Designing a minibinder against a universal stress protein

How does a small protein grip the edge of a beta sheet? On this universal stress protein, the edge offered backbone hydrogen bonds amid a mixture of nonpolar and charged side chains, and a binder had to make up for the water it displaced. All structures and binding effects here were computed, and none of these binders was made or tested.

The target sequence was: MFKKILIPIDLTEVAISKPALDASMELALQSKGVLRLVTVETLLPASFMEYVPPEFDKSQEERASQALEQISAGLALPKDNISHAVRFGGIYVEILAEADEWGADLIVIGSHRPSMATYLIGSNAKTIVRHAKCSVLVIRA

The starting minibinder was: MYIELKRKGNKGVGSVFKDNNVDPDDPDAERRIYLEEIFTKDPDKQWKSFLKSFSKALKKLLA

The binder's first strand paired with target residues V136 to R140, while its second helix lay against target D22, A23, E26 and Q30. Each candidate was built from the running best, initially this design. Swaps always refer to binder residues.

The first candidate was Y2R+I3Y+K6F+K52E. Y2 had rested on target V129 and V138, I3 on target F2 and L137, K6 beside the like-charged target R140, and K52 against target E26. The combination was far inferior by the score. No reliable binding pose emerged. Crowding at position 3 or repulsion between binder E52 and target E26 may have contributed, but the effects could not be separated.

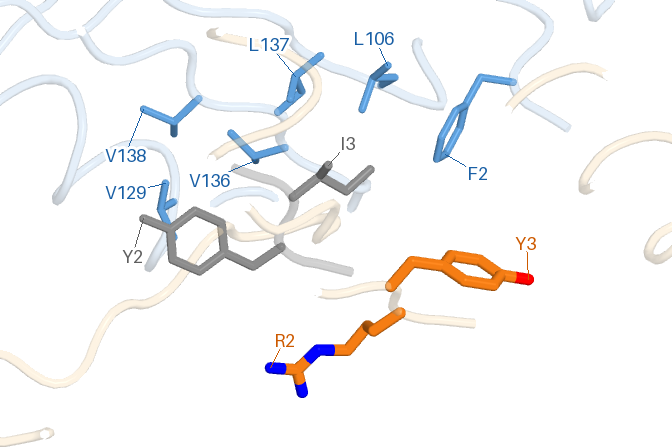
I3Y and Y2R are overlaid on the earlier pose, with old side chains gray, new ones orange, and target residues including F2, V129, L137 and V138 blue. Dashes in these pictures mark polar contacts in a single prediction; the text counts only contacts that most of the models share.

N21W replaced a loop asparagine that only grazed target R130. Predicted binding was essentially unchanged, and the swap was not kept. The tryptophan found no lasting contact, so its large surface apparently went unused.

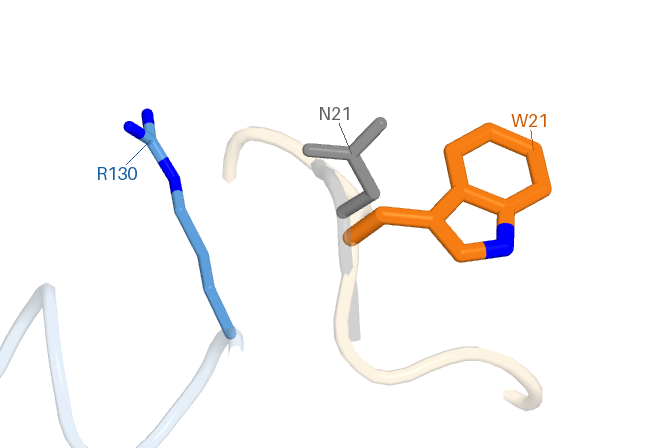
N21W is shown with target R130.

L5T changed a strand leucine that lay against target L137 and I139 and shared backbone hydrogen bonds with target V138 and R140. It was predicted to impair binding severely, and the binder's placement became uncertain. Threonine suits strands, but it was probably too short and polar to cover this hydrophobic patch.

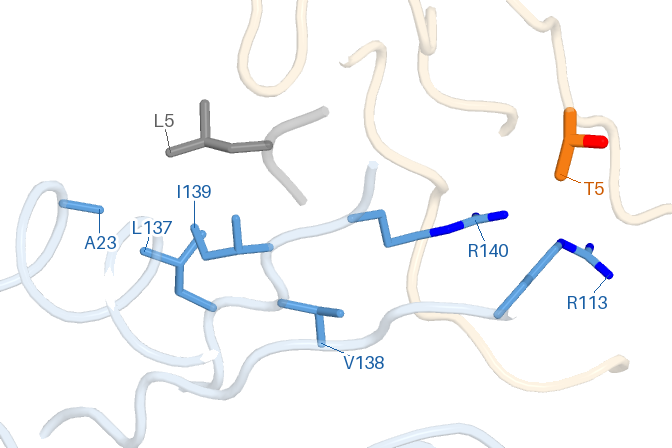
L5T is overlaid on the earlier pose near target A23, L137 and I139.

Next came M1F+E4H+K8G+D25N. Binder M1 had hydrogen-bonded through its backbone to target S135 and V136, K8 had brushed target A141, and E4 and D25 had both formed salt bridges with target R140. This set was computed to be highly unfavorable, with no dependable pose. Removing both acids was one plausible cause, and putting a flexible glycine in the strand was another.

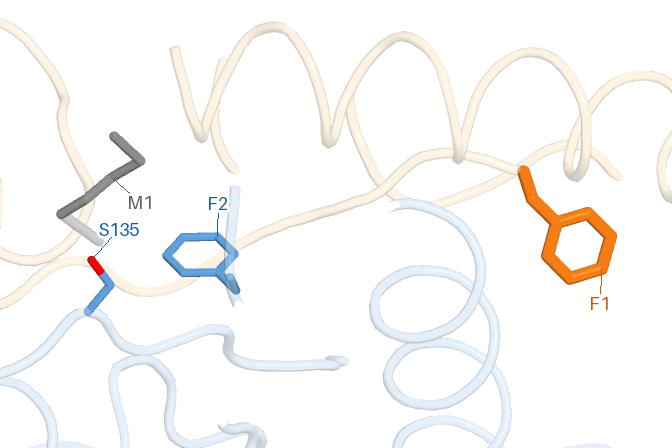
M1F is overlaid on the earlier pose beside target F2 and S135.

M1W+Y2M+L5W+S55N altered the binder's M1, bonded to target S135 and V136; Y2, on target V129 and V138; L5, on target L137 and I139; and S55, against target Q30. By the score, this candidate was inferior. The strands stayed paired, W5 reached target A23 and L27, and N55 hydrogen-bonded to target Q30. However, position 2 lost target V138, and binder L51 and K52 lost target A23 and E26, respectively. The added bulk may have nudged the helix aside.

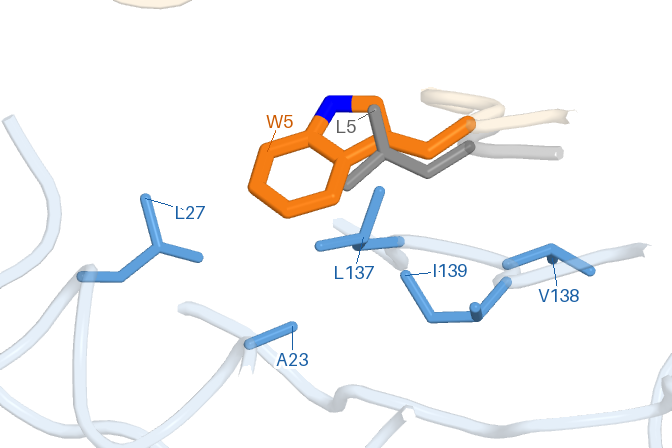
L5W is shown among target A23, L27, L137 and I139.

I3T acted on the isoleucine that touched target F2 and L137 and paired its backbone with target V136 and V138. The swap was computed to be strongly unfavorable, leaving no trustworthy model of the complex. Threonine kept the branch near the backbone, which suggested that size and hydrophobicity mattered here.

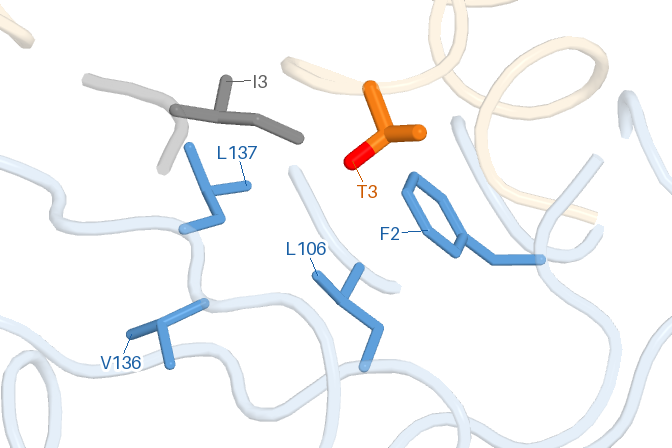
I3T is overlaid on the earlier pose near target F2, L106 and L137.

In N20F, the outgoing loop asparagine had leaned on target V129 and hydrogen-bonded to its backbone. A large impairment of binding was predicted, and the binder could not be placed reliably. Phenylalanine has no side-chain donor for that bond, and its ring may also have been too bulky.

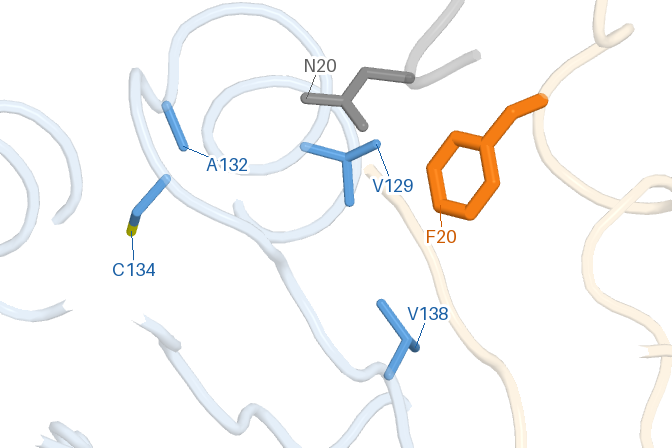
N20F is overlaid on the earlier pose near target V129, A132, C134 and V138.

I3M put a flexible nonpolar chain where isoleucine had met target F2 and L137. It proved far inferior by the score and gave no clear pose. Hydrophobicity alone seemed insufficient, perhaps because methionine lacks isoleucine's compact, strand-favoring shape.

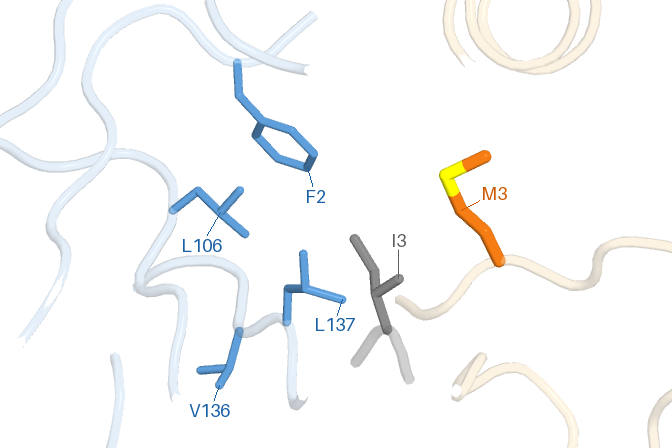
I3M is overlaid on the earlier pose beside target F2, L106 and L137.

I3V+R7L+K52I+L58K changed that same isoleucine, along with R7, backbone-bonded to target R140, and K52 and L58, which touched target E26 and M1, respectively. Together the swaps were predicted to impair binding greatly. The pose was uncertain. Valine may have left a gap, or K58 may have brought charge into a nonpolar contact, but neither was examined alone.

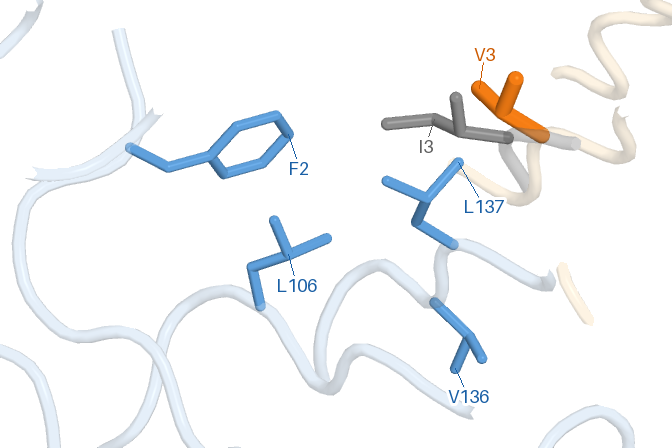
I3V is shown with target F2, L106, V136 and L137.

N20M exchanged the amide bonded to the backbone of target V129 for a thioether. The computed effect was very unfavorable, with no well-defined complex. Since a flexible chain fared like the rigid ring, the missing hydrogen bond was the likeliest shared cause.

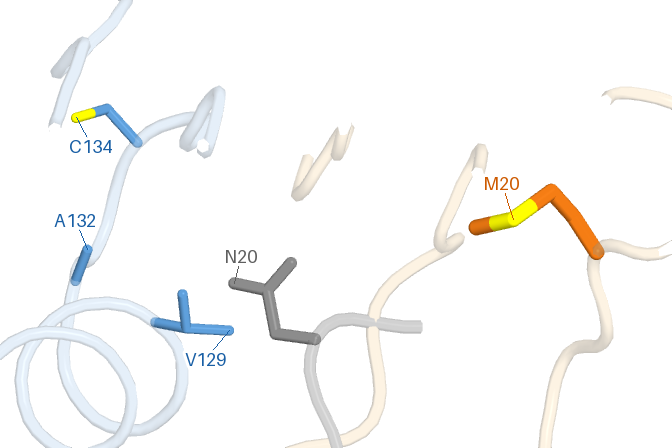
N20M is overlaid on the earlier pose near target V129, A132 and C134.

I3L moved the branch in the side chain touching target F2 and L137 outward by one carbon. By the score it was far inferior, and no convincing pose remained. Leucine matches isoleucine in size, so this position appeared to depend on exact shape.

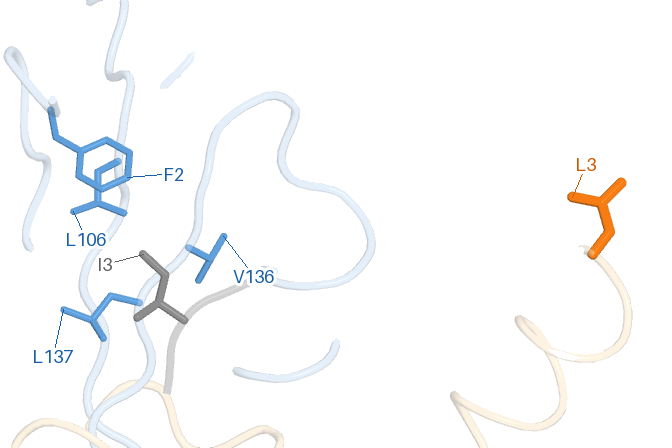
I3L is overlaid on the earlier pose with target F2, L106 and L137.

L35K replaced a leucine on the third strand that had no persistent contact with the target. It was predicted to improve binding and became the running best. The lysine made no steady contact either, although binder R7 now touched target A141. The contacts did not clearly explain the gain.

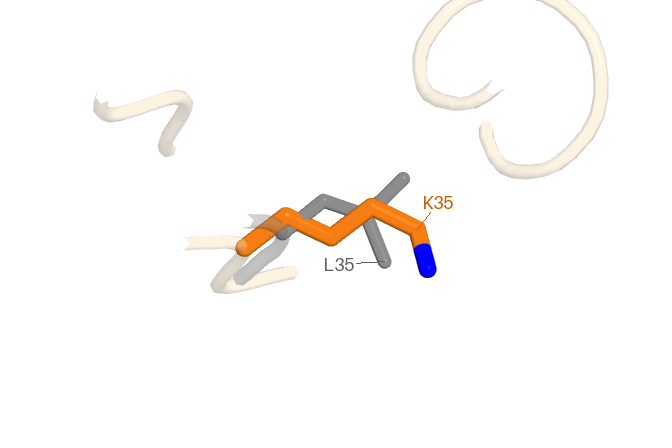
L35K is shown with no target residue close enough to draw.

On that background, G12Y changed a second-strand glycine that also lacked a steady target partner. This candidate was superior by the score and was carried forward. Y12 itself did not engage the target, but binder W47 now lay against target P19 and D22 and hydrogen-bonded to the P19 backbone. The tyrosine may have acted indirectly, by adjusting how the helix sat.

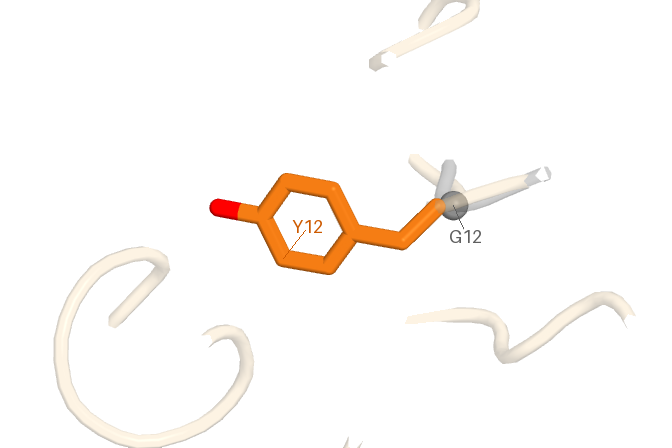
G12Y is shown with no target residue in drawing range.

E4Y+N21D+R32Y+A57F followed. E4 had formed a salt bridge with target R140, while the other three had no stable target contacts. The set was computed to be favorable, and all four swaps entered the running best. Y4 lay on target V138 and R140, and D21 formed a salt bridge with target R130, whereas Y32 and F57 stayed out of the interface. Elsewhere, binder Y12 reached target I139 and binder F54 reached target L137. Binder W47 moved its hydrogen bond from target P19 to D22 and lost touch with target I139, and a like-charge encounter between binder K48 and target K18 disappeared. Broader nonpolar coverage and better charge pairing probably helped, though no single swap could be credited.

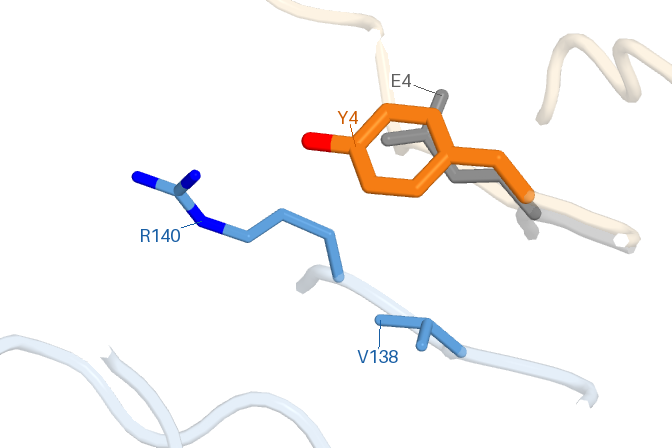
E4Y is shown with target V138 and R140.

In I3V+R7K+Y12N+D25I, I3 had contacted target F2 and L137, R7 target R140 and A141, and Y12 target I139, while D25 had held a salt bridge to target R140. Binding was predicted to be sharply impaired, and the binder had no reliable placement. Smaller side chains at positions 3 and 12 and the lost acid could each have contributed.

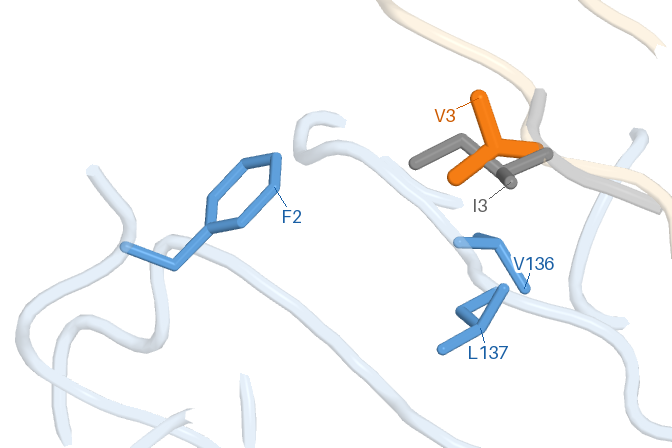
I3V is shown beside target F2, V136 and L137.

L5W, now alone, enlarged the leucine resting on target L137 and I139. The result was far inferior by the score. W5 kept the backbone pairing but left target L137, lying instead on target I139, R140 and A141. Binder Y12, D25 and W47 lost their respective packing on target I139, salt bridge to target R140 and packing on target D22. In both candidates containing it, this tryptophan seemed to gain contacts at its neighbors' expense.

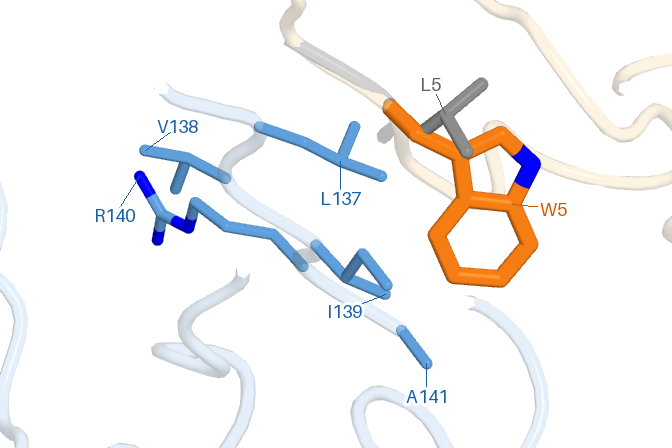
L5W is shown with target L137, I139, R140 and A141.

The overall best design carried E4Y+G12Y+N21D+R32Y+L35K+A57F. It was far superior to the start by the score, and its interface was predicted with confidence.

Its sequence was: MYIYLKRKGNKYVGSVFKDNDVDPDDPDAERYIYKEEIFTKDPDKQWKSFLKSFSKFLKKLLA

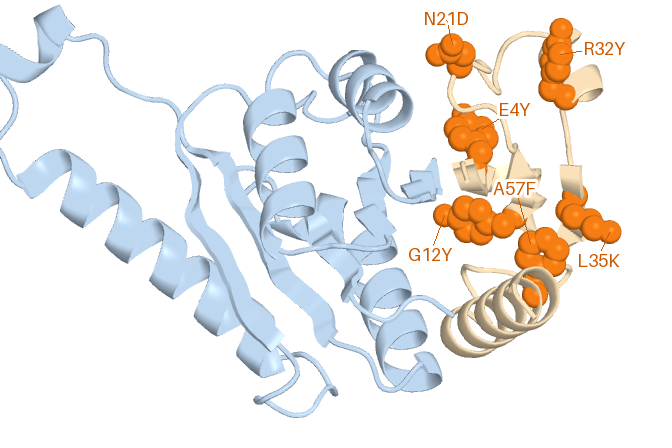
The final complex is shown with the target pale blue, the binder pale orange, and side chains that differ from the start as orange spheres.

So what did this target want? The predictions favored a binder strand paired with the backbone of target V136, V138 and R140, with isoleucine at position 3 and leucine at position 5 covering target F2, L137 and I139. They also favored asparagine at position 20, bonded to the backbone of target V129.

Around that core, the favored design placed tyrosines at positions 2, 4 and 12 along the target's surface, and set W47, L51, F54, L58 and L62 against the target's helix and N-terminus. Binder D21, D23 and D25 met target R130, K126 and R140, respectively, and binder K52 met target E26, although most of these outer contacts were never probed singly. The predictions argued against reshaping position 3, making position 5 small and polar or very bulky, and trading the amide at position 20 for a hydrophobic group. They favored keeping that core intact while adding aromatic packing and complementary charge around it.